# Interface mutations in a minibinder against ribosomal protein uL24

A phenylalanine on a strand of the bacterial large ribosomal subunit protein uL24 marked the site examined here, together with a tryptophan and several arginines. An 89-residue, four-helix minibinder was mutated against this surface, with each round starting from the best design so far. All structures and binding outcomes came from computational prediction, and none was measured.

Target sequence: MARIKKGDTVAILGGKDKGKTGKVLQVWPETERALVERINLVKHFERRSQQNQAGGIVEREGAIALAKLAPVCPKCQKPARVGWRVSGTDEKRRICRRCQEPL

Starting binder sequence: HHYNVADIADFLTELFYLAEEYAGDESKKKARRLKRKLIKAYKKIRKNQSKRGARKFLKNARKLLKELKKASKDMAEYFFKALDEVMAQ

Predicted starting complex, target first:
Amino acid sequence: MARIKKGDTVAILGGKDKGKTGKVLQVWPETERALVERINLVKHFERRSQQNQAGGIVEREGAIALAKLAPVCPKCQKPARVGWRVSGTDEKRRICRRCQEPL
Amino acid sequence: HHYNVADIADFLTELFYLAEEYAGDESKKKARRLKRKLIKAYKKIRKNQSKRGARKFLKNARKLLKELKKASKDMAEYFFKALDEVMAQ
């Protein structure tokens, strides 16, 4: 079970974006990296498409290390230390260690 | 030579993102094969600073960038430079 998943709201724990929050757009487990909405904006080359008629250089989220991220607990509204709970037969779920609520 | 594993991971993640965006239908199977080879090479570098892993990483990254060059010459040339910088460190 992954600590950080696509769709999570996460807080940035270090680097130039420390203290900011954003939604996880994509995760690459093999390189331990993610894209976080509006975090680590860098210049990218994009091909022309229906969504991007201009093409060329745009700002887009750059990869950020998973170690720099913590999920934000929806109840506490703070970066969470991830705990794990087995529910039912064998399903393992992330929980916030502070309030024990599901992440 | 001491490879910067974090910079290589950042580069590899960006390369995979570009491959998802730029690889044409005819290139998709080749891109998937090259991605697997790149992950294996990256893991060897991460594990023990493998020079052989670094040579394989460079070789396969160049092959993937050649495939992506078909979609954008400027993008590929930018990333060829970035690759050389990351691996020459």

In the starting model, the binder's first helix lay across target W28, T31 and R33 and reached target F45, E46 and R47. Its second helix met target E30 and T31, and its fourth rested against target F45.

## Round 1: E14W

E14W, in the binder's first helix, weakened predicted binding and was not kept. The glutamate had formed a hydrogen bond with the backbone of target A63, whereas the tryptophan variant could not be placed reliably on the target. A bulky ring may have been a poor fit for this polar contact.

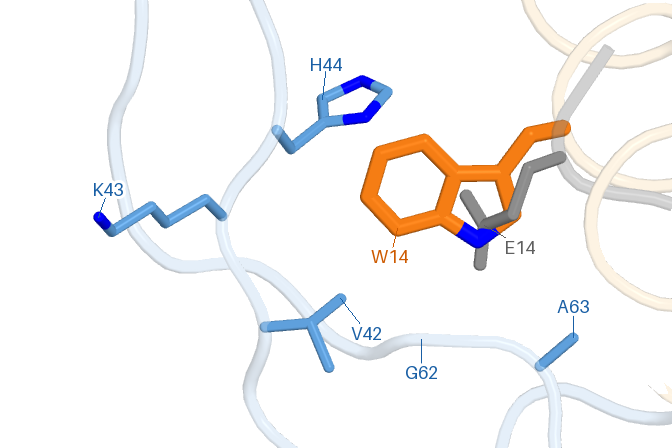
E14W near target H44 and A63, with the old side chain in gray, the new one in orange and target residues in blue. The close-ups each come from a single predicted structure, whose polar contacts are dashed; the description keeps to bonds found in a majority of the models.

## Round 2: E20Q and D74E

The pair E20Q and D74E came out ahead in the prediction, and both were carried forward. In the first helix, E20 had only grazed target Q26 and W28, while Q20, whose amide can both donate and accept, hydrogen-bonded to Q26. In the fourth helix, the longer E74 turned a marginal contact with target F45 into packing. Either change could have supplied the gain.

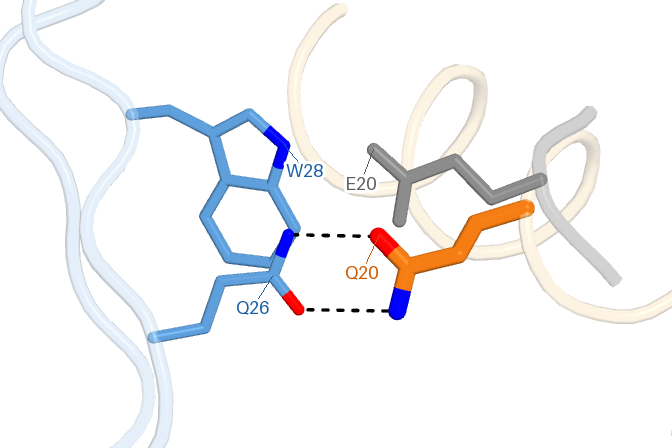
E20Q beside target Q26 and W28.

## Round 3: R46H and M75L

R46H with M75L was disfavored by the calculation and set aside. Binder R46, in the second helix, had brushed target E30 and E32, and histidine made no lasting contact. In the fourth helix, M75 had rested on target F45, but L75 lay against target H44 instead. Binder Y22 also lost its hydrogen bond to the backbone of target R47. The two mutations' effects could not be separated.

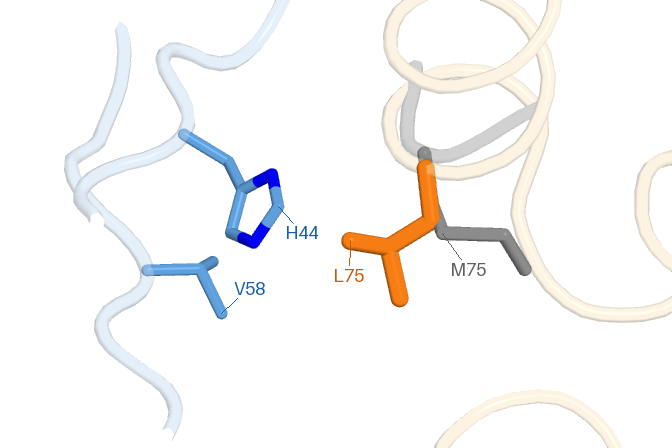
M75L near target H44 and V58, with the old binder laid onto the new pose.

## Round 4: Y17K and Y42F

With Y17K and Y42F, predicted binding was far weaker, so both tyrosines stayed. Y17, in the first helix, had packed against target W28, L35 and H44 and hydrogen-bonded to R60, while Y42, in the second, had touched target T31. The variant had no dependable pose. Replacing a broad ring with a positive charge near target R60 was a plausible cause, although Y17K was not tested alone.

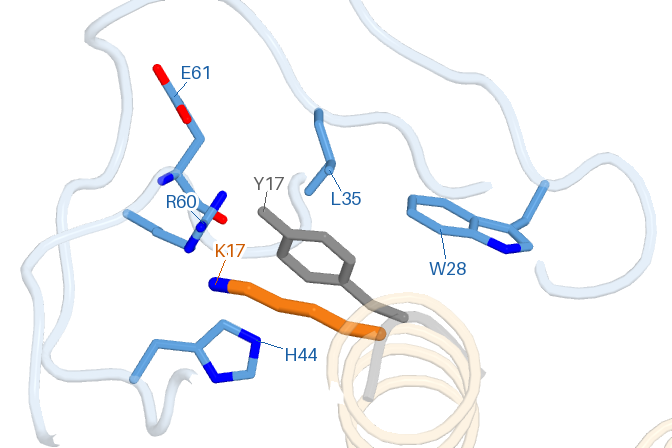
Y17K among target W28, L35, H44 and R60, with the variant laid onto the earlier design's pose.

## Round 5: Q20E and M75K

The variant carrying Q20E and M75K was predicted to bind worse and was dropped. Restoring glutamate removed the hydrogen bond to target Q26, and the charged K75 scarcely reached target F45, where methionine had packed. Binder Y17 also left target H44, and binder Y22 lost its packing on target F45 and its hydrogen bond to the E46 backbone. Both mutations may have contributed.

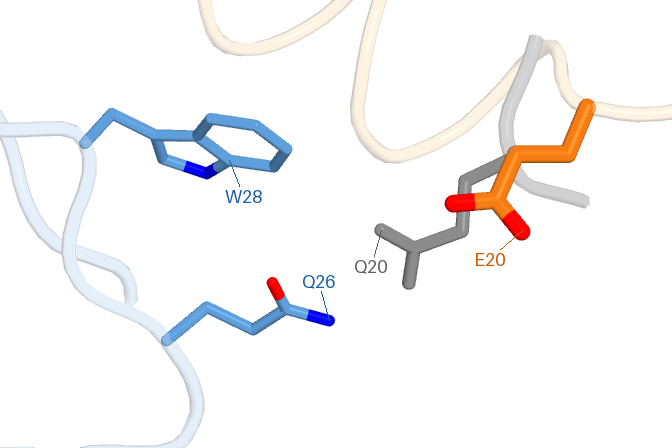
Q20E beside target Q26 and W28.

## Round 6: F16M

F16M strengthened the modelled interaction and joined the best design so far. This first-helix position lay against target W28 both before and after, so the contacts alone did not explain the gain. A flexible methionine may have settled against the indole more easily than a rigid ring did.

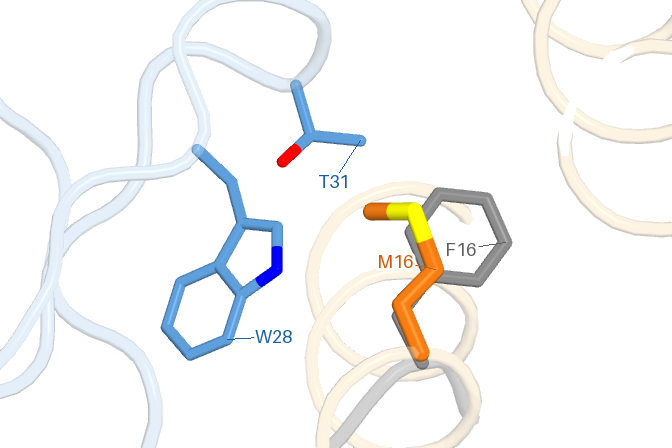
F16M next to target W28 and T31.

## Round 7: A71Y

A71Y, in the third helix, left predicted binding about the same and was not adopted. Alanine had lightly touched target R47, and the much larger tyrosine found no steady partner. Binder D10 gained packing against target A63, without evident overall benefit.

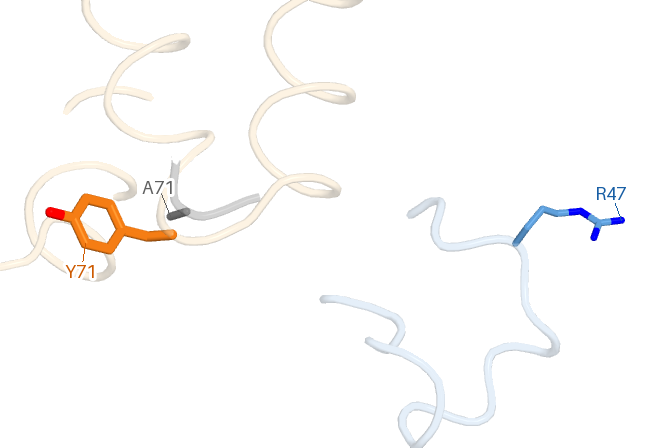
A71Y near target R47.

## Round 8: L12A

L12A came out behind in the prediction, and leucine was retained. From the first helix, L12 had packed against target T31, which alanine hardly reached. The shorter side chain probably gave up useful nonpolar contact with the threonine.

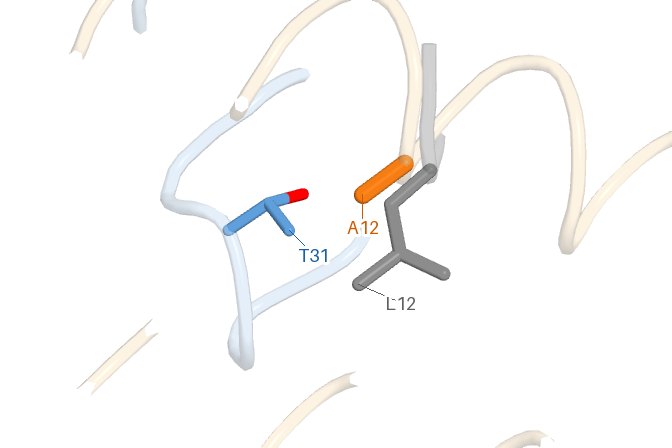
L12A beside target T31.

## Round 9: F79Y

The calculation favored F79Y, which was carried forward. F79, in the fourth helix, had made only glancing contact with target F45. Tyrosine both packed against that residue and hydrogen-bonded to its backbone, suggesting that the added hydroxyl anchored the ring in a useful position.

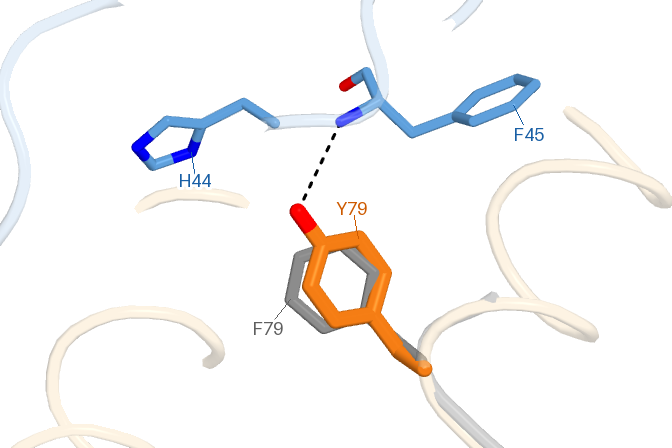
F79Y beside target H44 and F45.

## Round 10: L12D

L12D made the modelled interaction far weaker and was rejected. Leucine had rested on target T31, but with aspartate no reliable complex emerged. Taken with L12A, this suggested that the position needed nonpolar bulk, and that a charge, which is costly to shield from water, did more harm than simple shortening.

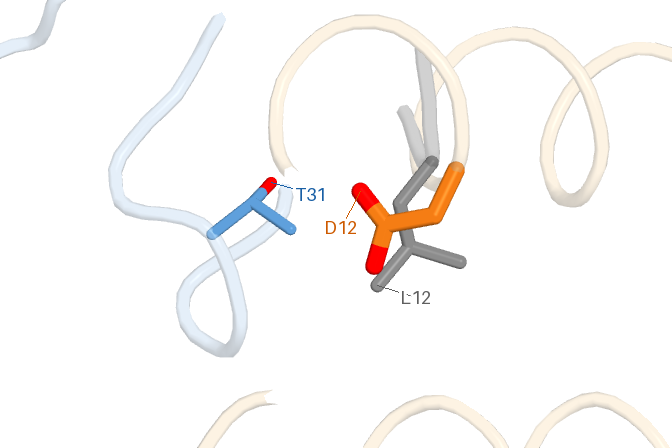
L12D near target T31, with the variant laid onto the earlier design's pose.

## Round 11: Y22V

Predicted binding was essentially unchanged by Y22V, and tyrosine stayed. Y22, in the first helix, had packed against target R47 and hydrogen-bonded to its backbone, whereas valine held no persistent contact. Those interactions apparently added little to this design.

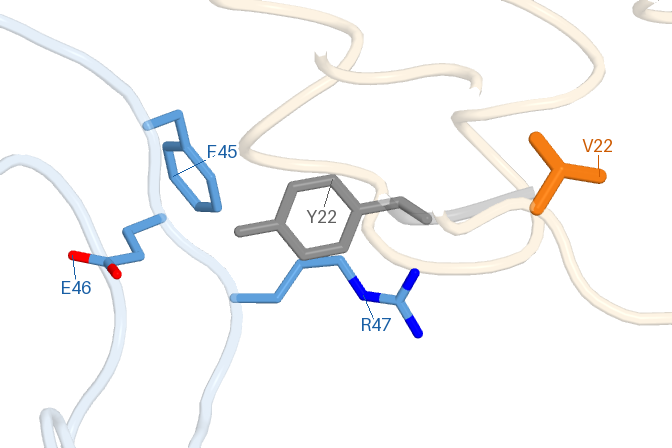
Y22V near target F45, E46 and R47.

## Round 12: E21K and A71V

Together, E21K and A71V gave stronger predicted binding, and both were kept. E21, in the first helix, had begun near the like charge of target E46 and paired with target R60, but by now had no steady contact. K21 formed a salt bridge with E46. V71 packed against target R47, which alanine had only grazed, and binder S72 gained contact there too. Charge pairing and closer packing were both plausible contributors, and neither was isolated.

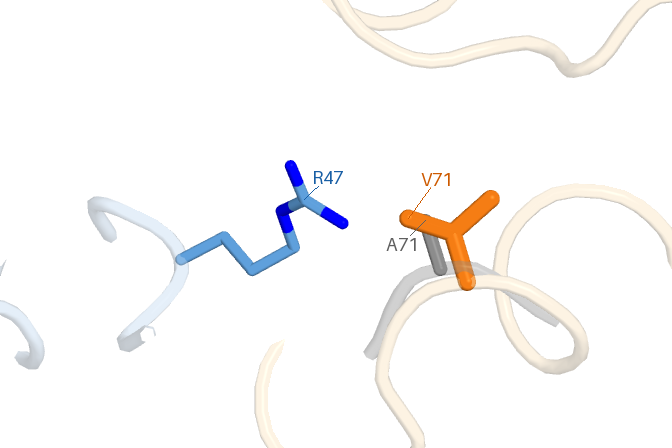
A71V beside target R47.

## Round 13: Y78R

Y78R, in the fourth helix, was predicted to bind worse and was discarded. Tyrosine had spanned target F45 and I57, while arginine kept only I57. Binder Y79 lost both its packing and its hydrogen bond at F45, and binder V71 came away from target R47. The ring at position 78 may therefore have helped seat its neighbors.

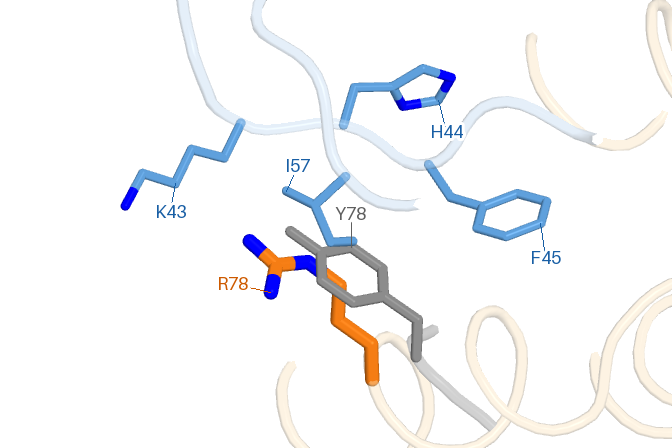
Y78R near target F45 and I57.

## Round 14: A6S

A6S came out level with the best design so far in the prediction and was not taken up. This first-helix residue kept its backbone hydrogen bond to target R33, and serine added a second bond to the same arginine. Competition from water may have offset the extra bond.

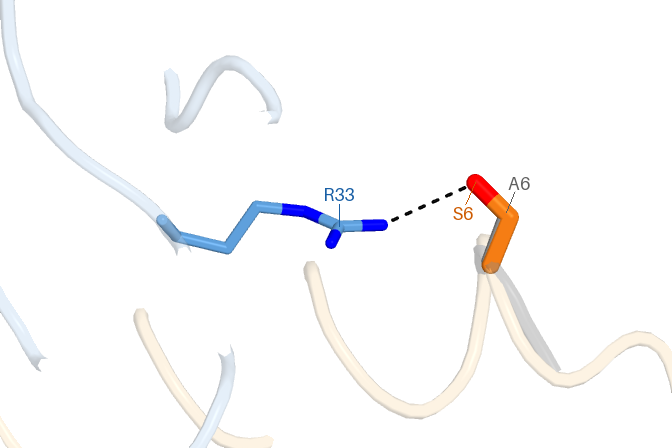
A6S beside target R33.

## Round 15: K21Y and S72F

The calculation strongly disfavored K21Y with S72F, and neither was kept. Y21 gave up the salt bridge to target E46 and found no stable replacement. In a binder loop, F72 spread over target F45, E46 and R47, where serine had met only R47. Meanwhile, binder V71 lost target R47, binder Y78 lost target I57, and binder Y79 lost its hydrogen bond to the F45 backbone. The missing charge pair, crowding by the new ring, or both could have been responsible.

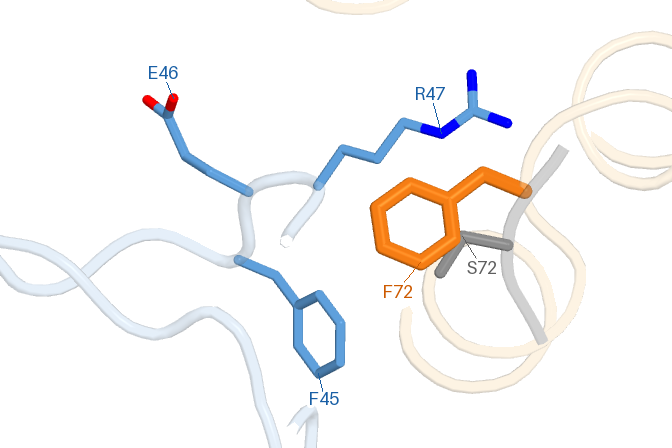
S72F beside target F45, E46 and R47.

## Round 16: D10V

D10V made little difference to the modelled interaction, so aspartate remained. Its salt bridge from the first helix to target R33 gave way to faint valine contacts with R33 and A63. Binder A6 and T13 also lost their contacts with R33, while binder A9 gained packing there, perhaps in partial compensation.

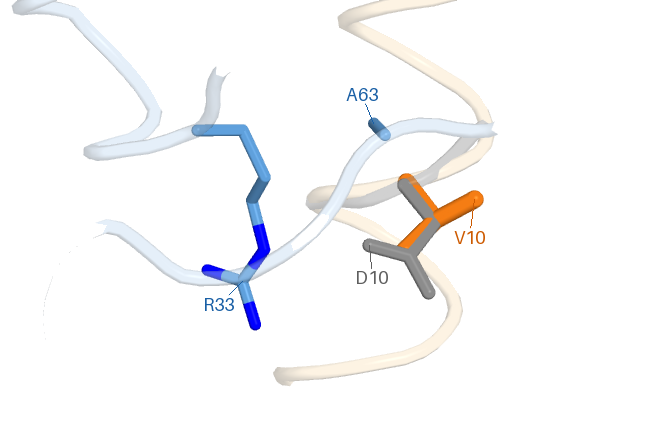
D10V near target R33 and A63.

## Round 17: A9S and M75F

A9S with M75F fell far behind in the prediction and was not retained. A9, in the first helix, had skimmed target T31 and R33, and serine added a hydrogen bond to the T31 backbone. F75 lay against target F45, as methionine had. These contacts did not account for so large a loss, and neither mutation could be singled out.

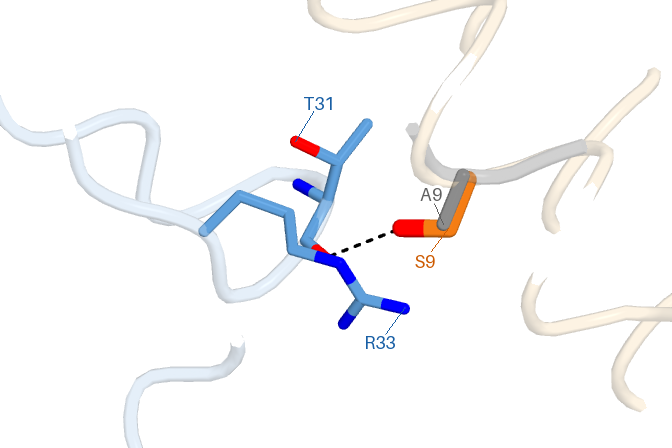
A9S near target T31 and R33.

## Round 18: Y22D

Y22D was neither favored nor disfavored by the calculation, leaving the best design so far unchanged. Aspartate still packed against target R47 and exchanged tyrosine's hydrogen bond to its backbone for a salt bridge. As with valine, the result pointed to a tolerant position.

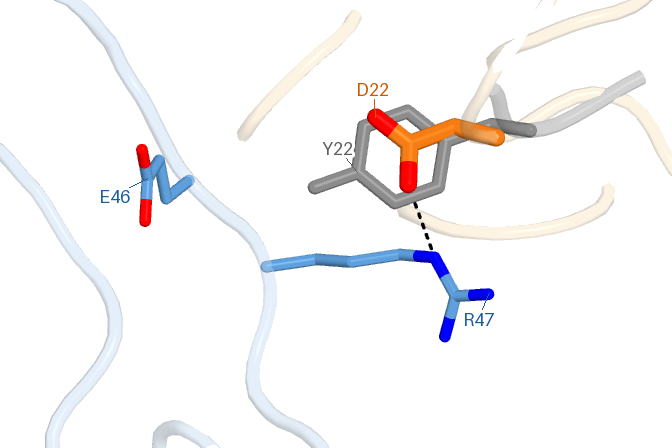
Y22D beside target E46 and R47.

## Round 19: M75Y

M75Y weakened predicted binding, and methionine was kept. Tyrosine preserved the contact with target F45, extended it to target E46 and R47, and hydrogen-bonded to the backbones of those two residues, while binder S72 lost its packing on R47. The added contacts did not explain the decline, though accommodating the rigid ring may have cost more than they returned.

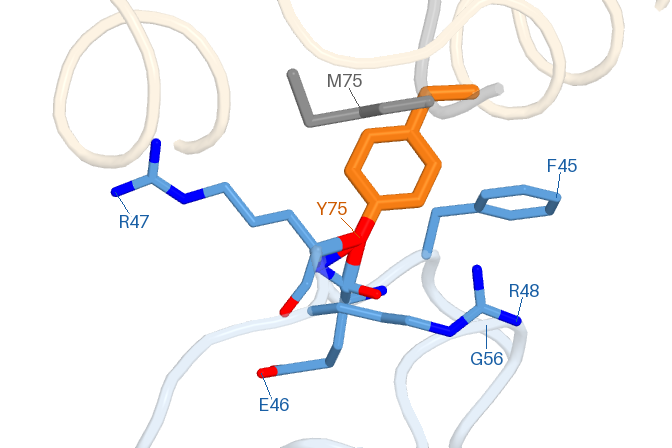
M75Y among target F45, E46 and R47.

## The best design and the target's preferences

The best design overall came from round 12 and carried F16M, E20Q, E21K, A71V, D74E and F79Y. It was predicted to bind far better than the starting design, and its interface was modelled with confidence.

Final binder sequence: HHYNVADIADFLTELMYLAQKYAGDESKKKARRLKRKLIKAYKKIRKNQSKRGARKFLKNARKLLKELKKVSKEMAEYYFKALDEVMAQ

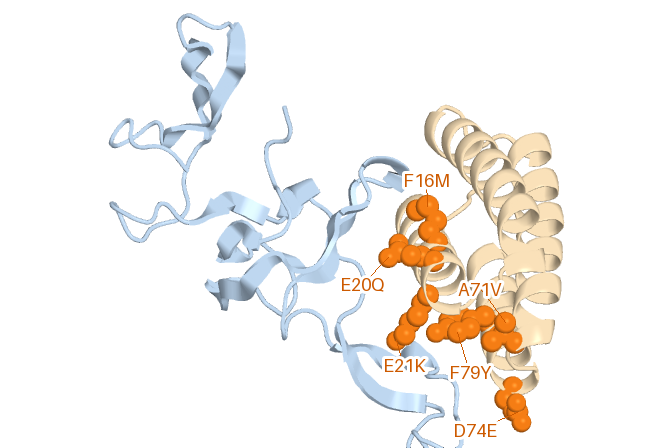
The final complex, with the target in pale blue, the binder in pale orange and the side chains that differ from the start as orange spheres.

The predictions favored a binder that covered both aromatic residues of the site. Around target F45, they preferred tyrosines at binder positions 78 and 79, the latter also bonding to the target backbone, and a flexible methionine at 75. Around target W28 and T31, they preferred methionine at 16 and nonpolar bulk at 12, alongside the tyrosines at 17 and 42, which were changed only together.

Among polar contacts, the calculation favored keeping binder E14, which in the final model engaged target H44 and R60. It also favored an amide at 20 facing target Q26 combined with glutamate at 74, and a positive charge at 21 facing target E46 combined with valine at 71. Positions 6, 10 and 22 tolerated the substitutions tried.

The predictions argued against a small or charged residue at 12, tryptophan at 14 and arginine at 78. Every variant that replaced M75 also fell behind, although only tyrosine was tested alone. Extra contacts were no guarantee of stronger predicted binding, as variants with new aromatic rings at 72 or 75 were disfavored even though those rings reached target F45.